# Designing a minibinder against a flavodoxin-like fold protein

Target, a flavodoxin-like fold domain-containing protein from the Terrabacteria group: MTTTVLVFHPDISTSRVNAALAKAAEATTGVEVRDLYKLYPDFTIDIGTEQKTLEAADRIVFQFPMYWYSTPPLLKKWQDDVLTYGWAYGSTGKALNGKELGIAVSPGSPGEKYQRDGSYHYTVTELLRPLQAVSNLIGTRYVTPFITAGSMSLGTDDLTAQAAAYQTWLTSELGTVGELE

Starting binder, 70 residues: GLSESGMSEEDEEEFERLVEEYPYPFEVMDALQQRAAAFVEENGLTSEQADALYRAQAEMFEKRFPGYPF

Predicted structure:
Amino acid sequence: MTTTVLVFHPDISTSRVNAALAKAAEATTGVEVRDLYKLYPDFTIDIGTEQKTLEAADRIVFQFPMYWYSTPPLLKKWQDDVLTYGWAYGSTGKALNGKELGIAVSPGSPGEKYQRDGSYHYTVTELLRPLQAVSNLIGTRYVTPFITAGSMSLGTDDLTAQAAAYQTWLTSELGTVGELE
Amino acid sequence: GLSESGMSEEDEEEFERLVEEYPYPFEVMDALQQRAAAFVEENGLTSEQADALYRAQAEMFEKRFPGYPF
């Protein structure tokens, strides 16, 4: 199994959590890591290269910090540019069918805010639903997200444990998420 | 001062400089974390000392940008 991690962090060198996760991923056999903001700082995406990268992967991972309940803007641009009609979706668009899509998201705010009775009212899983909808349209299997909440204050030992858990999540068999969970 | 968040007056001044330098709150937090990690390494802080620093930065961030959802 080949796992390709697409990191969408504006400057990963400044992120304690996203850098640790990417480093753990790079150290994992069968995992390729690509820093999309470094590759495309001007938001000019090489569609052909991205599509070839996805075709070679069994598991595609979007790794990103959560901004305004959602993704950094380059991930949206990437979806708009790369997931073309007749390749990713449409009656002939089957290039990604049967592959897996995983989300590795790191909200800065504490996890208790992301609860139905918390101050943000929605769980992280619920806020990721638009990406689950994308996964359904492009024919990928949407695996259980890897969530690192409270990233702005995550302790050193907890980050080490989370990085180790990430290596397992990237390479092991995973379940899916129901639309109402 | 130290009694508010466990951070020095110099740390609070640095925080405000970053707030003026970066247009987005997530950039301020990233810059704080990068600087804290460098400080931890350079001074050989224990995990407990480092974690206290990260918590103090998070408290200062939340006070300055209350409810910023990230």

The site included the target's T14 to R16 stretch, its M152 to D157 stretch, and loops bearing Y67, W68, G108 and S109. The binder covered it with its second and third helices and a tail ending in Y68, P69 and F70. All structures and binding outcomes here were computed predictions, unsupported by experiment.

Each mutant was made from, and compared with, the working design, meaning the best one up to that point. Substituted positions always belong to the binder, and the residues they touched to the target.

## Helix 3 and the tail

The first mutant changed Y to K at position 54, E to S at 62 and Y to F at 68. Y54 had rested against R16, E62 had formed a salt bridge with K113, and Y68 had touched W68 and Y120. By the model, it was far less likely to bind. No reliable complex emerged, though losing the salt bridge and placing a positive charge near R16 were plausible causes.

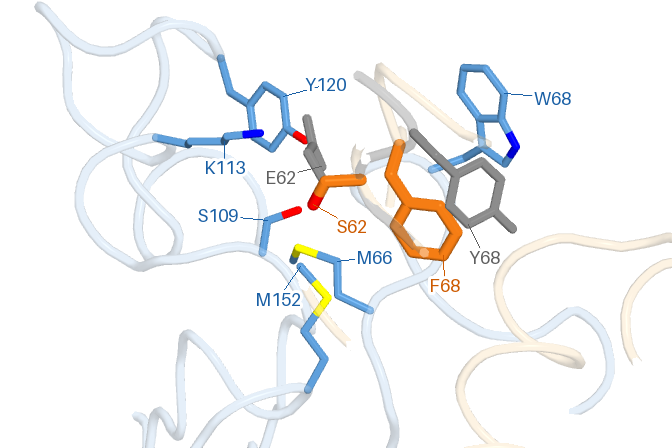
Y to F at position 68 and E to S at 62, overlaid on the earlier pose near target W68, K113 and Y120, with old side chains gray, new ones orange and target residues blue. Only one of the repeated predictions is pictured each time, with dashes for its possible hydrogen bonds; a bond that most other predictions lack is treated as absent in the text.

Next came Q to H at position 34, A to Y at both 50 and 58, and F to N at 70. Q34 had touched T14 and A58 had touched M152, while A50 had no regular partner. F70 had lain against G108 and M152, its backbone hydrogen-bonded to G108, S109 and Y114. Binding became far less likely in the model, which could not place the binder with confidence. Tyrosine may have been too bulky at 58, but no substitution could be singled out.

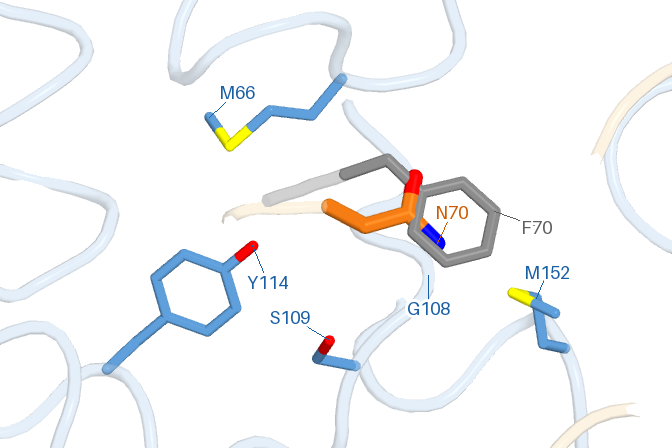
F to N at position 70, near target G108, S109, Y114 and M152.

Another mutant combined F to W at position 26, A to L at 58, F to Y at 61 and P to L at 69. F26 had met Y67, A58 and more faintly F61 had met M152, and P69 had nestled among W68, Y69 and Y120. The model judged it far less likely to bind. Its placement was uncertain, perhaps because the larger side chains crowded the interface.

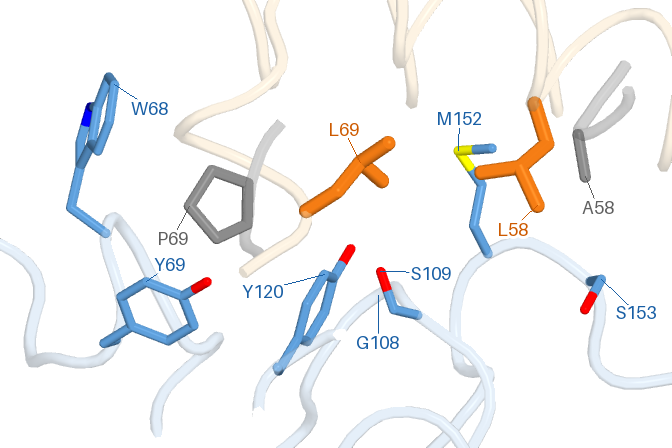
P to L at position 69 and A to L at 58, near target W68, Y69, Y120 and M152.

D to T at position 51 was paired with P to F at 69. D51 had touched G155 and hydrogen-bonded to T156, and P69 had a backbone hydrogen bond to W68 alongside its aromatic contacts. Predicted binding was far less likely. With no dependable structure to inspect, a disturbance at either position could have been responsible.

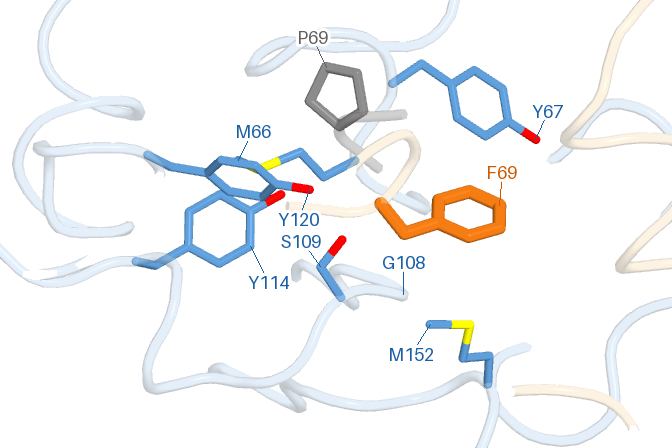
P to F at position 69, overlaid on the earlier pose near target Y67, Y114 and Y120.

## The polar edges near target R16 and D157

A to R at position 37 came with S to N at 47. A37 had made no lasting contact, and S47 had touched T156. This mutant was more likely to bind, by the model, and became the working design. R37 hydrogen-bonded to the backbone of S13, T14 and S15 and lay against R16, while N47 kept T156 and added a hydrogen bond to D157. The longer side chains apparently reached polar groups that the short ones could not, although their separate contributions were unknown.

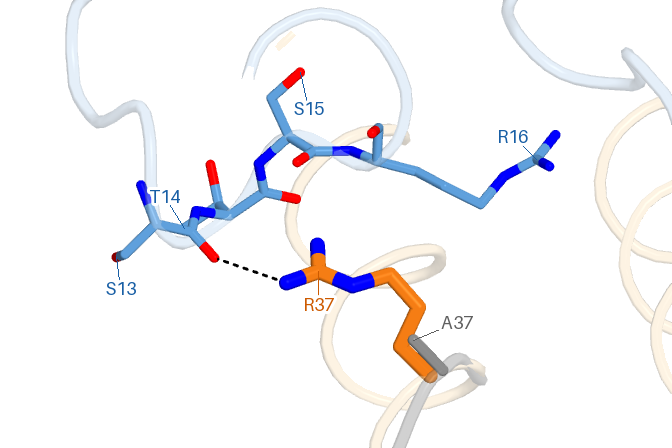
A to R at position 37, beside target S13 through R16.

## The tail and the flanking helices

Q to T at position 33 was tried with P to I at 69. Q33 had touched R16 and hydrogen-bonded to the M152 backbone, and P69 had sat among the target's aromatic rings. The model made binding far less likely. T33 shifted to T14 and S15, while I69 kept the backbone bond to W68 but lost the packing there. Binder Y68 also lost its bond to Y120, suggesting that proline's rigid ring had helped shape the tail.

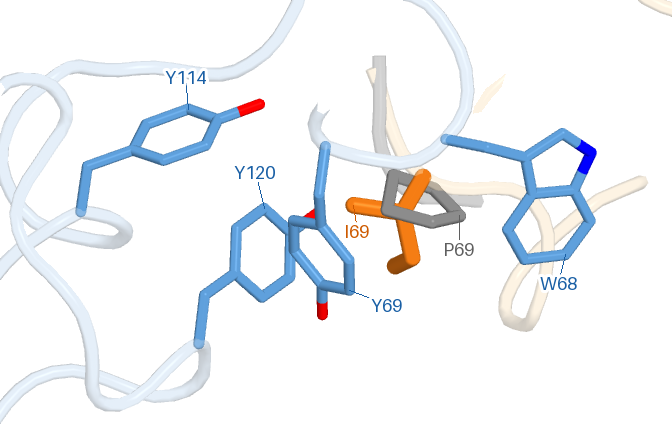
P to I at position 69, among target W68, Y69, Y114 and Y120.

The next substitutions were F to I at position 26, which had touched Y67, and F to T at 70, which had covered G108 and M152. The result was less likely to bind, by the model. I26 still met Y67, and T70 kept its backbone bonds and added side-chain bonds to S109, but no longer reached M152. The extra polar contacts may not have repaid the lost hydrophobic one.

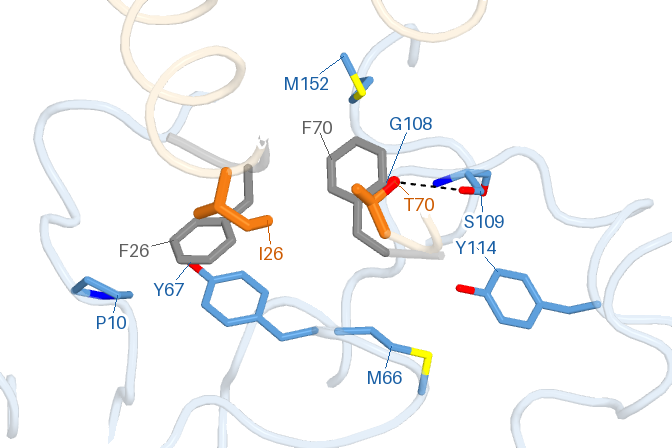
F to T at position 70 and F to I at 26, near target Y67, S109 and M152.

N to K at position 47 accompanied Y to V at 68. N47 had engaged T156 and D157, and Y68 had leaned on target W68. The predicted likelihood of binding fell sharply. K47 formed a salt bridge with D157, but V68 lost W68 and retained only its backbone bond to Y120. Losing the aromatic packing probably outweighed the new charge pair.

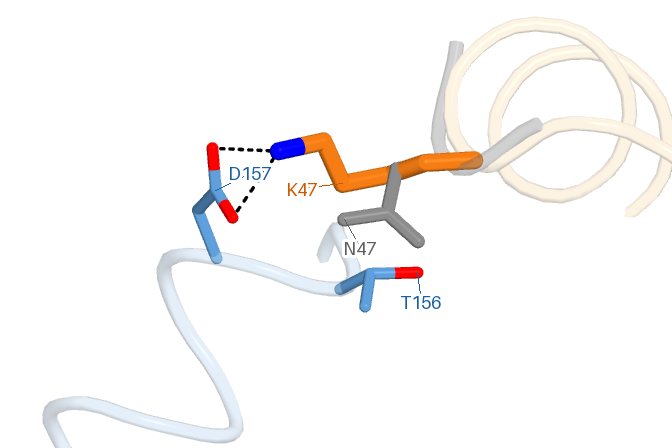
N to K at position 47, beside target T156 and D157.

One mutant changed D to T at position 30, D to H at 51 and F to N at 70. D30 had grazed H9, T14 and Y67, D51 had bonded to T156, and F70 had lain against G108 and M152. It came out far less likely to bind in the model. T30 met T14, H51 traded T156 for the S153 backbone, and N70 kept its backbone bonds but lost M152. The losses at 51 and 70 were both reasonable suspects.

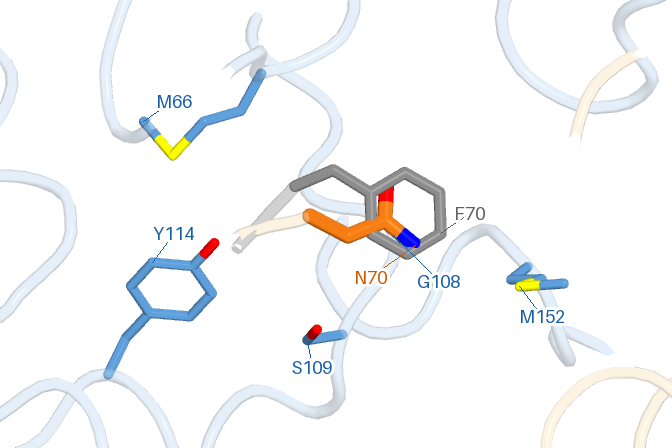
F to N at position 70, with target G108, S109, Y114 and M152.

## Helix 2 along target T14 and M152

F to H at position 26, D to S at 30 and Q to E at 33 were made together. F26 had touched Y67, D30 had made only glancing contacts, and Q33 had spanned R16 and M152. By the model, this mutant was about as likely to bind, and it was not kept. H26 held on to Y67, S30 stayed marginal, and E33 hydrogen-bonded to the R16 backbone. Histidine's flat ring seemed an adequate stand-in for phenylalanine's.

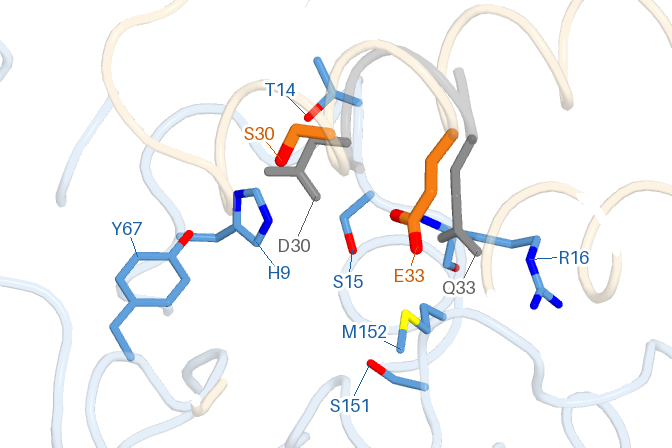
Q to E at position 33 and D to S at 30, near target H9, T14, R16 and M152.

A related mutant had F to H at position 26, V to A at 28, Q to E at 33 and Q to K at 34. F26 and Q33 had the partners just described, V28 had none, and Q34 had touched T14. The model found it more likely to bind, making it the working design. H26 kept Y67 and bonded to the M66 backbone, K34 stayed on T14, A28 remained out of contact, and E33 only skimmed the target. Binder L32 and Q57 gained contacts with M152, and Y54 with S153, although N47 lost its bond to D157. The helices may have settled better around M152, an effect not traceable to one substitution.

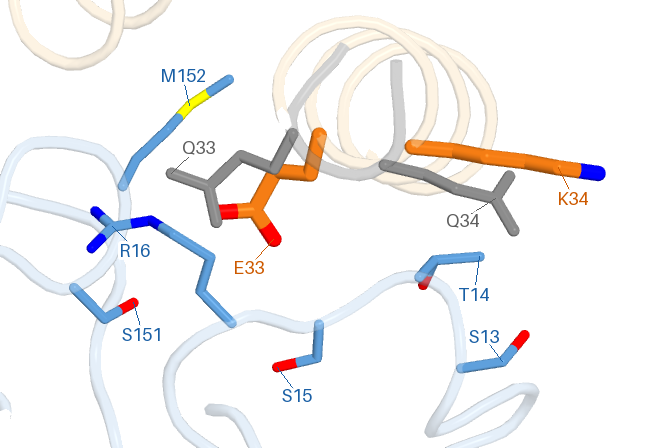
Q to E at position 33 and Q to K at 34, near target T14, R16 and M152.

Then came E to R at position 12, M to Q at 29 and R to Q at 37. E12 had no stable partner, M29 had touched M152, and R37 had contacted S13, S15 and R16. Binding was more likely by the model, and all three substitutions were carried forward. Q29 stayed on M152, Q37 bonded to the T14 backbone while keeping R16, and binder E33 settled against M152. R12 made no regular contact. Removing a positive charge beside R16 may have helped, but that was not tested alone.

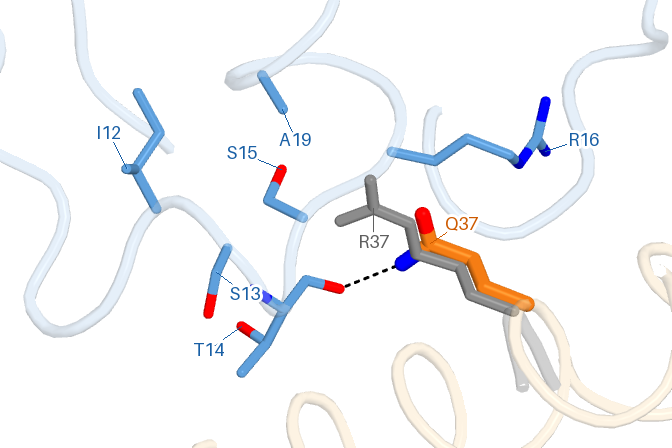
R to Q at position 37, beside target S13 through R16.

## The aromatic loop and the target threonines

D to A at position 51 was combined with P to V at 69. D51 had hydrogen-bonded to the backbone and side chain of T156, and P69 had fitted against W68, Y69 and Y120. The model rated the pair far less likely to bind. A51 merely brushed G155. V69 gained a backbone bond to Y69 but lost its packing with W68, and binder F70 loosened from S109. Alanine could not replace aspartate's hydrogen bonds, so both regions were probably weakened.

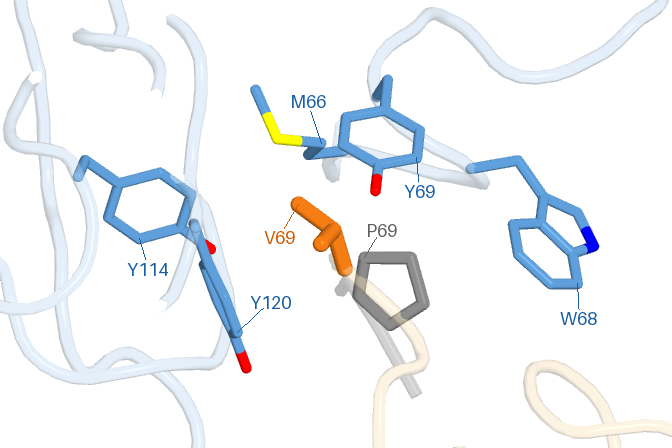
P to V at position 69, among target W68, Y69 and Y120.

D to S at position 30 went with Q to G at 37. Both old residues had hydrogen-bonded to T14, and Q37 had also touched R16. The modelled likelihood of binding was essentially unchanged, and the working design stood. S30 still touched T14, whereas G37 had no consistent partner. Those hydrogen bonds therefore appeared dispensable in this design.

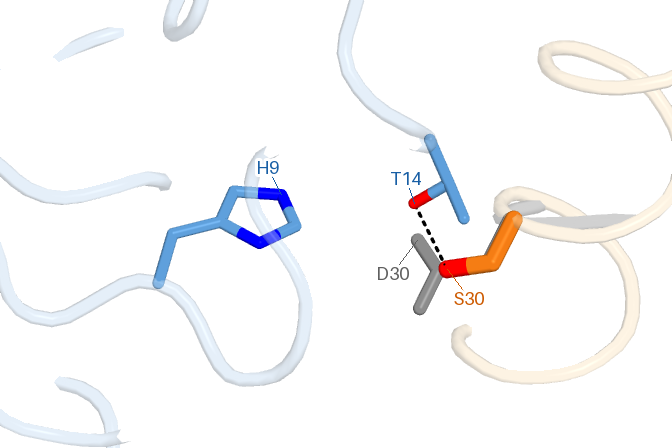
D to S at position 30, beside target H9 and T14.

The following mutant changed D to P at position 30, a partner of T14, and P to M at 69, a partner of W68, Y69 and Y120. It was far less likely to bind, according to the model. P30 still met T14, but the tail rearranged: M69 moved to G108, S109 and M152, and binder F70 replaced Y68 against target W68. This shift was a likely cause, and a proline within helix 2 may have added strain.

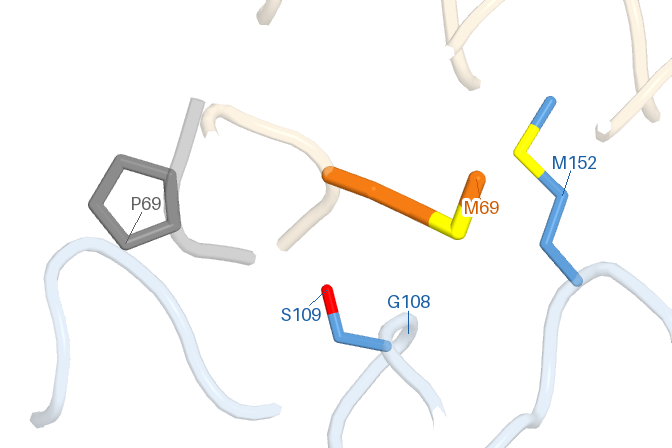
P to M at position 69, with the old binder overlaid on the new pose near target G108, S109 and M152.

## Around target R16 and M152

E to F at position 33 was joined by R to A at 55. E33 had rested on M152, and R55 had grazed S153. The model put binding as far less likely. F33 contacted both R16 and M152 and A55 remained peripheral, but binder Q37 lost T14 and R16, and Y54 lost S153. The bulky ring may have displaced its neighbours.

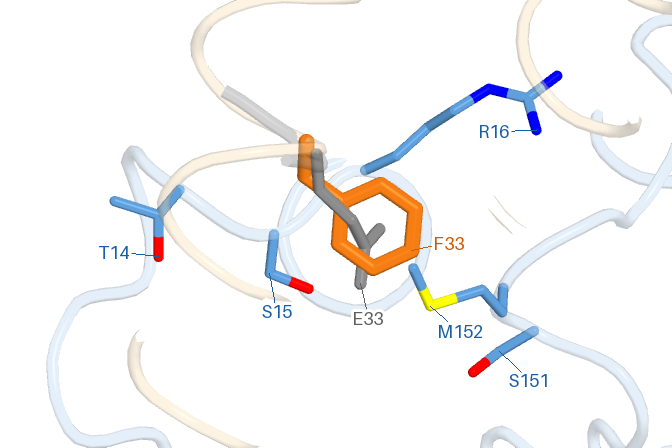
E to F at position 33, near target T14, R16 and M152.

L to F at position 32, E to Q at 33, Y to E at 54 and R to I at 55 were made together. L32 and E33 had touched M152, Y54 had lain across R16 and S153, and R55 had skirted S153. This mutant was far less likely to bind, by the model. E54 formed a salt bridge with R16, which Q33 also touched, but F32 and I55 were out of contact and binder Q57 lost M152. The charge pair apparently could not compensate for uncovering M152.

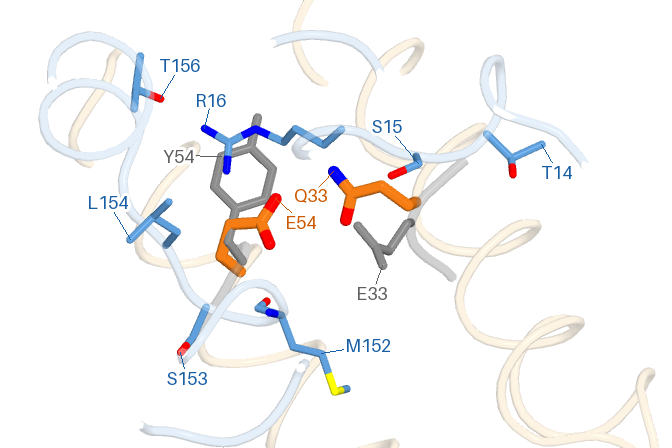
Y to E at position 54 and E to Q at 33, near target R16, M152 and S153.

R to I at position 55 was also paired with F to L at 70. R55 had lightly touched S153, and F70 had covered G108, S109 and M152. The model found binding about equally likely, so the working design stayed. I55 remained marginal, while L70 kept the backbone bonds and still reached M152. Unlike threonine or asparagine, leucine seemed large and hydrophobic enough for this spot.

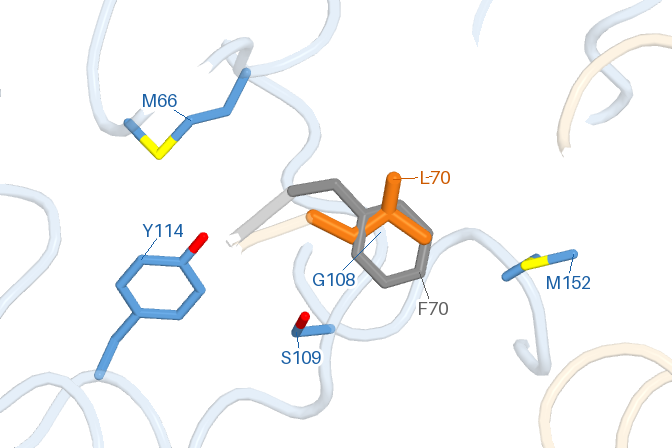
F to L at position 70, near target G108, S109, Y114 and M152.

## The whole interface

The best design overall: GLSESGMSEEDREEFERLVEEYPYPHEAQDALEKRAQAFVEENGLTNEQADALYRAQAEMFEKRFPGYPF

It differed from the start by R12, H26, A28, Q29, E33, K34, Q37 and N47. By the model it was far more likely to bind than the starting binder, with a confidently predicted interface.

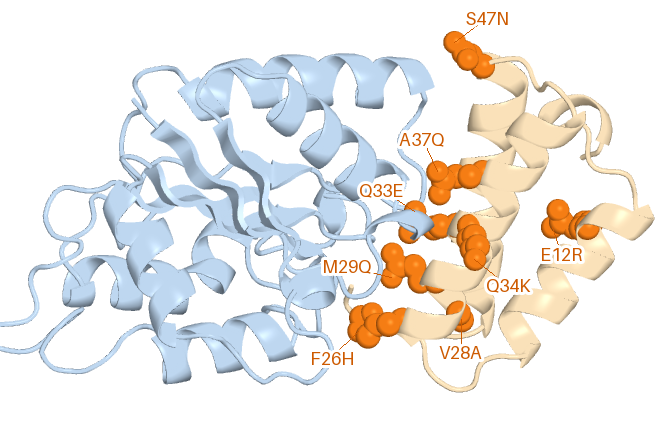
The final complex, with the target pale blue, the binder pale orange and side chains that differ from the start as orange spheres.

The predictions favored a binder tail with tyrosine at 68 against target W68, proline at 69 among the aromatic rings, and phenylalanine or leucine at 70 reaching M152. On helix 3 they favored keeping D51 bonded to T156, Y54 across R16 and S153, and E62 paired with K113. Target M152 was best surrounded, here by binder positions 29, 32, 33, 57, 58 and 61. Helix 2 was more accommodating, accepting histidine or phenylalanine at 26, aspartate or serine at 30, glutamate or glutamine at 33, and varied residues at 37.

Because substitutions always came in groups, these preferences were inferences. The predictions argued against replacing P69 or D51, and against a small polar residue at 70, a bulky ring at 33 or a proline at 30. They also disfavored gaining a salt bridge at the expense of packing around target W68 or M152.